Side-chain swaps in an antibody Fv modelled against YqfC

The surface that the binder covered on YqfC, a sporulation protein from Bacillota, consisted of strands and two short loops, with hydrophobic side chains lying among charged ones. Every structure and binding effect described here was computed rather than measured.

Target sequence: MVGEKEGKRWQQVAADFFELPREIILDLPRLTLIGKMQCLLENHRGVIEYTSERVRIAVNDGEIVIRGESLVIRCLASEEISIDGTICSIHYEG

Starting Fv: VH: QVQLVQSGAEVKKPGASVKVSCKASGYTSTGLLIHWVRQAPGQRLEWMGDIFIYTGFEGYNQKFKGRVTITRDTSASTAYMELSSLRSEDTAVYYCARDKHASFPSWGQGTLVTVSS VL: DIVMTQSPLSLPVTPGEPASISCRSRQSLLHFGGLNFLAWYLQKPGQSPQLLIYKASNRASGVPDRFSGSGSGTDFTLKISRVEAEDVGVYYCFQYFVRQHTFGGGTKLEIK

Numbering runs sequentially along each chain. Binder residues are labelled VH or VL, and unlabelled residues belong to the target. Each variant was built on, and compared with, the best design so far, termed the incumbent.

The first variant combined VH G31P/L33F/F52L with VL F32L. VH G31 had grazed R45 and S78, and VH L33 had rested on A77 and S78. VH F52 had covered H44, G46, V47 and L76, and VL F32 had covered T32, I34, Q38, C39 and L40. The swaps rendered the binder far less sticky in the prediction. No reliable pose emerged, so any damage from shrinking the two aromatic residues could only be inferred.

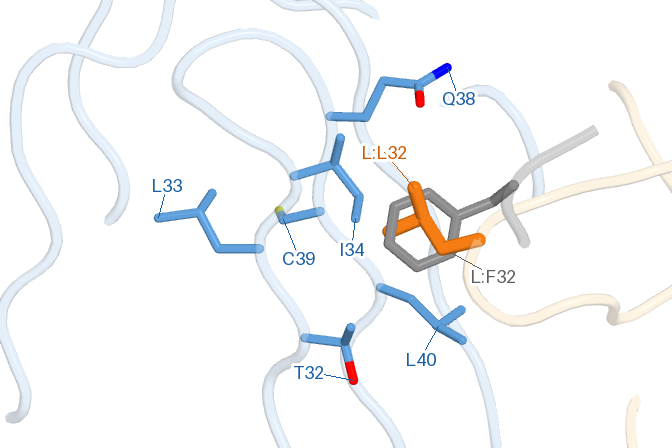
VL F32L beside I34, Q38 and L40, with the old side chain gray, the new one orange and target residues blue. Only one of the repeated predictions is pictured each time, with dashes for its possible hydrogen bonds; a bond that most other predictions lack is treated as absent in the text.

VH T30A/F52E/F57W with VL Y96K altered VH F52 again, along with VH F57, which lay against V47, Y50 and L76. VH T30 had only brushed R45, and VL Y96 had brushed C75. The result was likely a much poorer binder than the incumbent, with no dependable pose. A carboxylate beside V47 and L76 would plausibly be costly to strip of water.

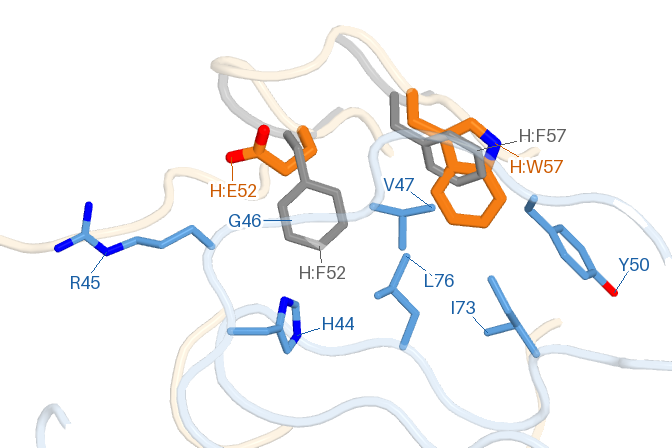
VH F52E/F57W near H44, V47, Y50 and L76.

VH F52V/Y54F/D99N with VL F32M replaced the same two phenylalanines as the first variant. VH Y54 had skimmed R45, while VH D99 had packed against A77 and hydrogen-bonded to the side chain and backbone of S78. The combination greatly weakened predicted binding and left the pose unresolved. Valine probably covered too little surface, and asparagine may have disturbed the hydrogen bonds.

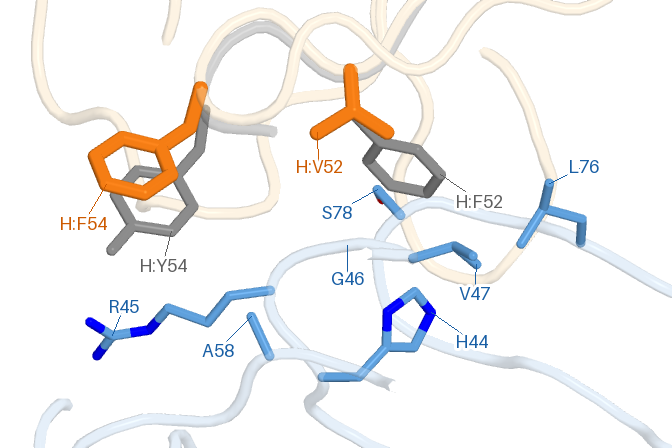
VH F52V/Y54F near R45, V47 and L76, overlaid on the incumbent's pose.

In VH F52Q/T55Y/A102H with VL H31V, VH F52 changed together with VH T55, which had touched G46, V47 and I48 and hydrogen-bonded to the V47 backbone. VH A102 had grazed C75 and A77, and VL H31 had bonded to D84. This variant was expected to bind far less strongly. Its placement was uncertain, but valine cannot form a side-chain hydrogen bond, and tyrosine seemed too long to reproduce threonine's.

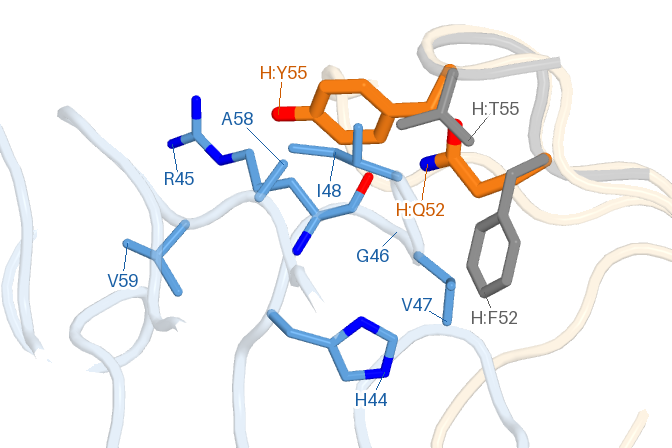
VH F52Q/T55Y near G46, V47 and I48, overlaid on the incumbent's pose.

VH F52I/R98E/A102D with VL F37I paired another VH F52 swap with changes at VH R98, which barely reached E79, VH A102, beside C75 and A77, and VL F37, which rested on C75. The computed strength of binding shrank sharply, and no pose was credible. Adding acidic groups near E79 may have caused repulsion.

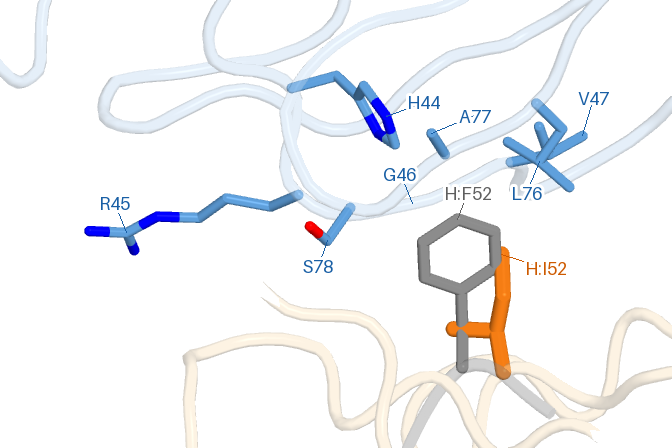
VH F52I near H44, G46, V47 and L76.

VH F52P/D99S with VL F32I/L35P replaced both broadly packed phenylalanines, the S78 partner VH D99, and VL L35 at the edge of L40. With these swaps applied, predicted binding went down steeply. The complex could not be modelled reliably; besides the loss of aromatic surface, the prolines may have distorted their loops.

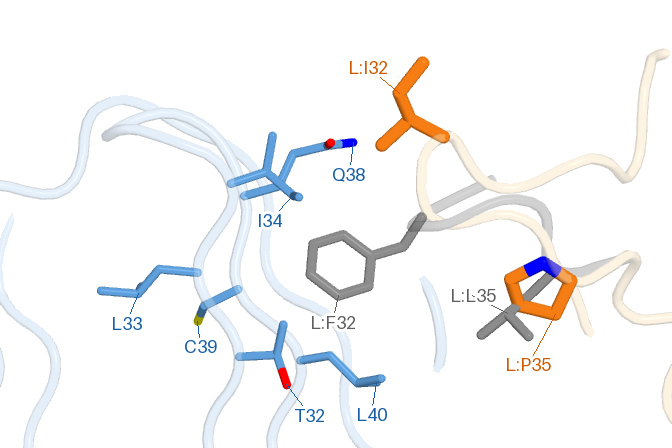
VL F32I/L35P near I34, Q38 and L40, overlaid on the incumbent's pose.

VH T30Q/F57L with VL F32L/L35V changed the rings lying on the Y50 and I34 patches, plus the marginal contacts with R45 and L40. The modelled binder was no more or less sticky, and the incumbent stayed. VH L57 kept only V47, VL L32 kept only Q38, and VL V35 lost touch. Meanwhile VH Q30 packed on R45 and VH R98 formed a salt bridge with E79, perhaps compensating. VL F32L alone was therefore unlikely to explain the first variant's decline.

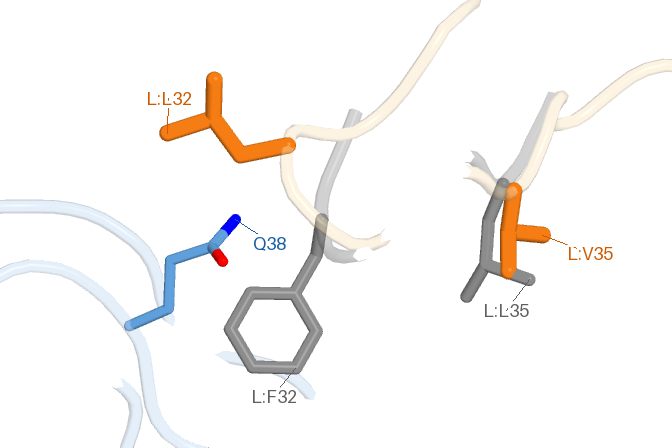
VL F32L/L35V near Q38, with the old binder overlaid on the new pose.

VH R98L with VL F32Y removed the arginine bordering E79 and added a hydroxyl to the ring over I34 and L40. This was likely a binder on par with the incumbent, and it was not kept. VH L98 made no lasting contact, and VL Y32 lay against M37 and Q38, suggesting that this position could accommodate more than one arrangement.

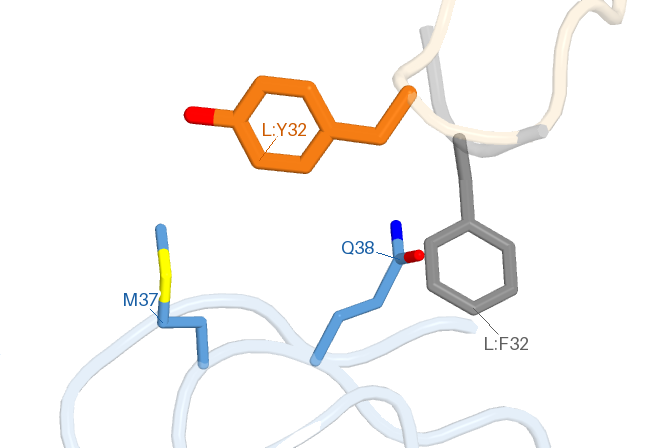
VL F32Y near M37 and Q38, with the old binder overlaid on the new pose.

VH F57R/A102V with VL R99M changed two residues that touched L76, VH F57 and VL R99, and the alanine beside C75 and A77. These swaps weakened computed binding severely and gave no trustworthy pose. Arginine may have been too polar for a site that had accepted leucine, or valine too bulky in place of alanine.

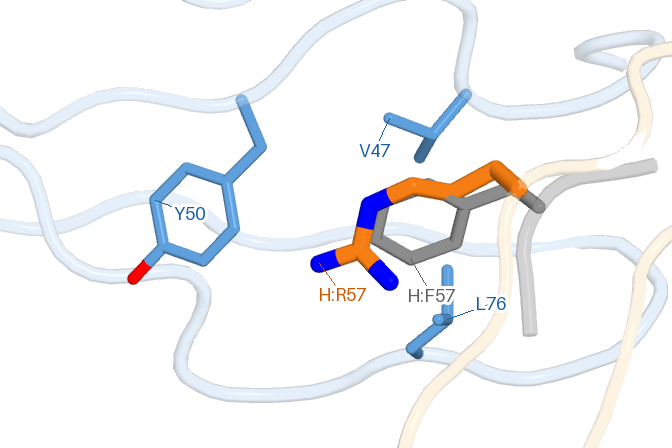
VH F57R near V47, Y50 and L76.

VH F57V with VL F32S/L35T/F97W revisited the contacts with Y50, I34 and L40 and enlarged VL F97, which had brushed R74 and C75. The variant was predicted to bind much less strongly, without a settled pose. Valine and serine probably gave up more hydrophobic surface than the leucines tolerated earlier.

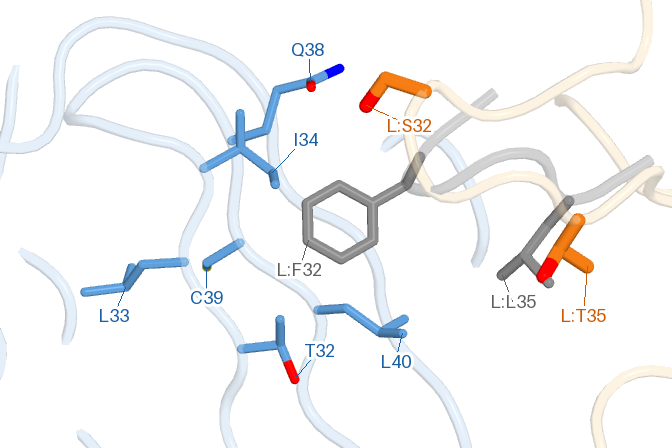
VL F32S/L35T near I34, Q38 and L40, overlaid on the incumbent's pose.

VH F52K/D99E with VL V98L altered the ring over G46 and V47, the aspartate bonded to S78, and a valine just reaching R74. The expected strength of binding fell markedly, and no convincing pose was found. Every variant lacking VH F52 had now fared badly, which suggested that the flat ring mattered, although it was never swapped alone.

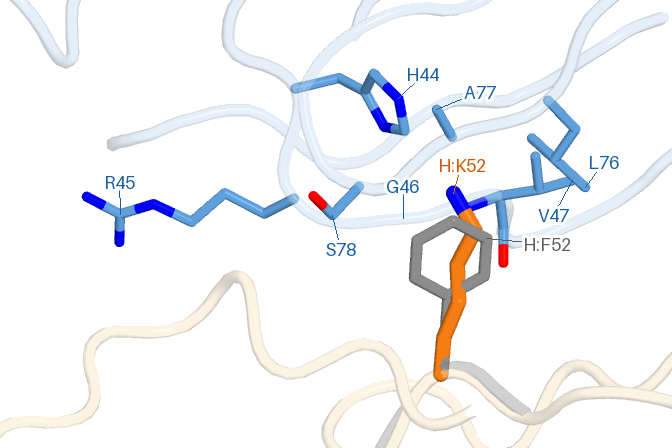
VH F52K near H44, V47 and L76, overlaid on the incumbent's pose.

VH T30I/T55S/D99S changed a slight contact with R45 and the residues hydrogen-bonded to V47 and S78. When these swaps were applied, modelled binding dropped a long way and the pose became indeterminate. Serine retains a hydroxyl, but it lacks threonine's methyl and aspartate's reach and charge, so either attachment could have loosened.

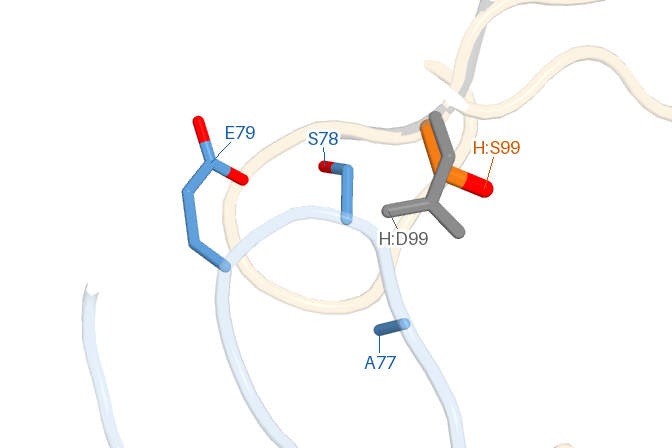
VH D99S near A77, S78 and E79, overlaid on the incumbent's pose.

VL F32W/R99P replaced the ring over I34, Q38 and L40 and the arginine against L76. The pair rendered the binder stickier in the prediction and became the incumbent. VL W32 retained those three partners and hydrogen-bonded to S82, while VL P99 grazed I73. Elsewhere, VH G31 bonded to the H44 backbone and VH H101 to E80. The larger indole may have suited this partly polar patch, or proline may have steadied its loop; the two effects were not separated.

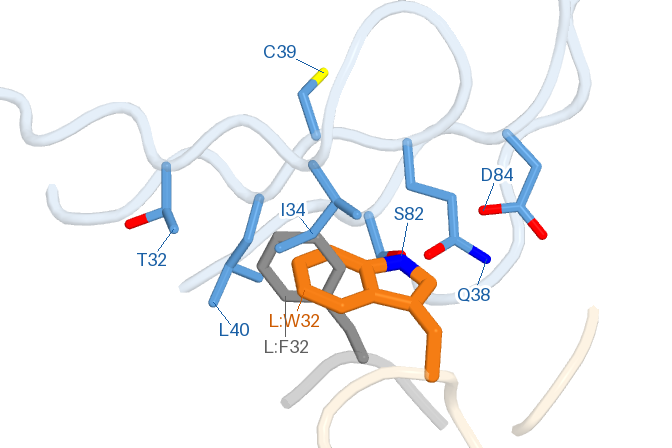
VL F32W near I34, Q38, L40 and S82.

VH D50Y/F104Y with VL H31Y/G33Y introduced tyrosines at three positions without stable contacts and at VL H31, by then bonded to S82. The product was likely a better binder than the incumbent, and replaced it. VH Y50 packed on L76, VL Y33 reached I34, and VL Y31 touched R74 and hydrogen-bonded to Q38 and D84. VH Y104 remained out of contact. The added coverage presumably outweighed losses at I48, S78 and E79.

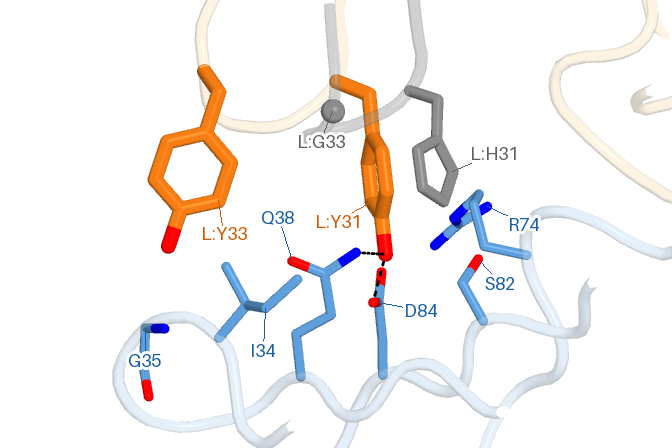
VL H31Y/G33Y near I34, Q38, R74 and D84.

VH D99E with VL F97H lengthened the acid bonded to S78 and replaced a ring now packed against R74. The swaps weakened predicted binding greatly and were discarded. Yet VH E99 kept its hydrogen bonds to S78, and VL H97 bonded to R74. VH L33 did lose L76 and its bond to S78, and VH H101 lost its bond to E80, hinting at a less snug fit. The contacts did not explain so large a decline.

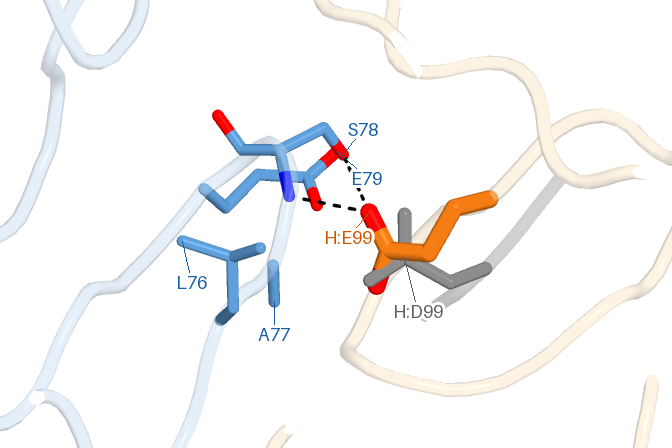
VH D99E near A77, S78 and E79.

VH G31S with VL F37Y/Y96H changed a glycine whose backbone bonded to H44 and S78, the ring on C75, and a tyrosine skimming R74. This variant was expected to bind more strongly and was carried forward. In a shifted pose, VH S31 packed on R45 and bonded to the S78 backbone, VL Y37 kept C75 while bonding to E80, and VL H96 met A77. VH K100 formed a salt bridge with E79, although VH H101 lost its bond to E80. The new hydroxyls plausibly helped by finding nearby polar partners.

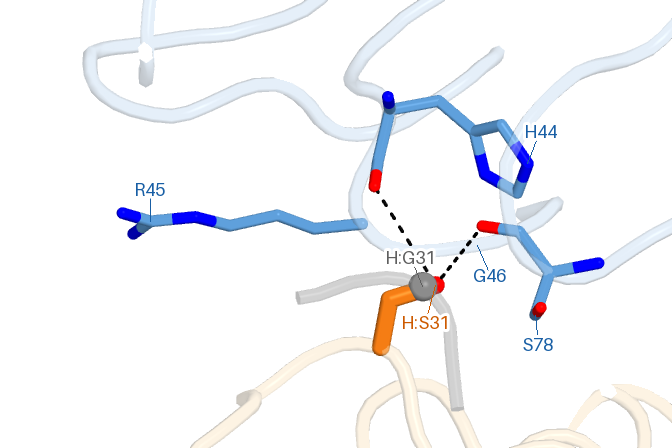
VH G31S near H44, R45 and S78.

VL K55D/V98A changed residues in only slight contact with E80 and R74, respectively. The computed strength of binding shrank, and the incumbent stood. VL D55 formed a salt bridge with R9, and VL A98 still grazed R74. However, VH K100 lost its bridge to E79, VH D99 its backbone bond to S78, and VL Y31 its contact with C75. An acid near E80 may have unsettled the neighbouring interface.

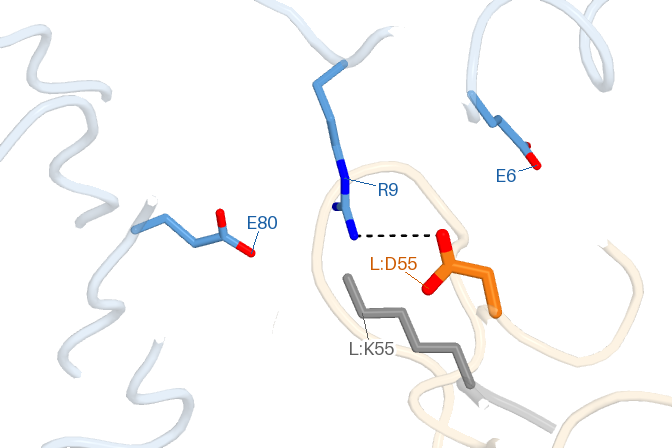
VL K55D near E6, R9 and E80.

The best design overall carried VH G31S/D50Y/F104Y and VL H31Y/F32W/G33Y/F37Y/Y96H/R99P. It had a confidently modelled interface and was predicted to bind far better than the starting Fv.

Final Fv: VH: QVQLVQSGAEVKKPGASVKVSCKASGYTSTSLLIHWVRQAPGQRLEWMGYIFIYTGFEGYNQKFKGRVTITRDTSASTAYMELSSLRSEDTAVYYCARDKHASYPSWGQGTLVTVSS VL: DIVMTQSPLSLPVTPGEPASISCRSRQSLLYWYGLNYLAWYLQKPGQSPQLLIYKASNRASGVPDRFSGSGSGTDFTLKISRVEAEDVGVYYCFQHFVPQHTFGGGTKLEIK

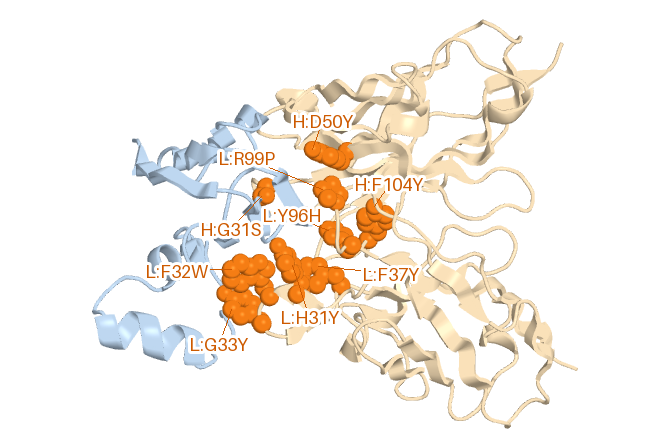
The final complex, with the target pale blue, the binder pale orange and side chains differing from the start as orange spheres.

Taken together, the predictions favored aromatic cover over two regions of the target. VH Y50, VH F52 and VH F57 spanned the surface around V47, Y50 and L76, while VL W32 and VL Y33 covered the patch around I34 and L40. Between and beside these regions, the favored side chains offered well-placed polar groups: threonine at VH 55 for the V47 backbone, serine at VH 31 and aspartate at VH 99 for S78, lysine at VH 100 for E79, and tyrosines at VL 31 and VL 37 for S82 and E80.

The predictions argued against replacing VH F52 or VH D99, even conservatively, and against adding acids near E79 and E80. Leucine was tolerated at VH 57 and VL 32, whereas variants with still smaller residues there fared badly. Because swaps always came in groups, these preferences remained inferences from combinations.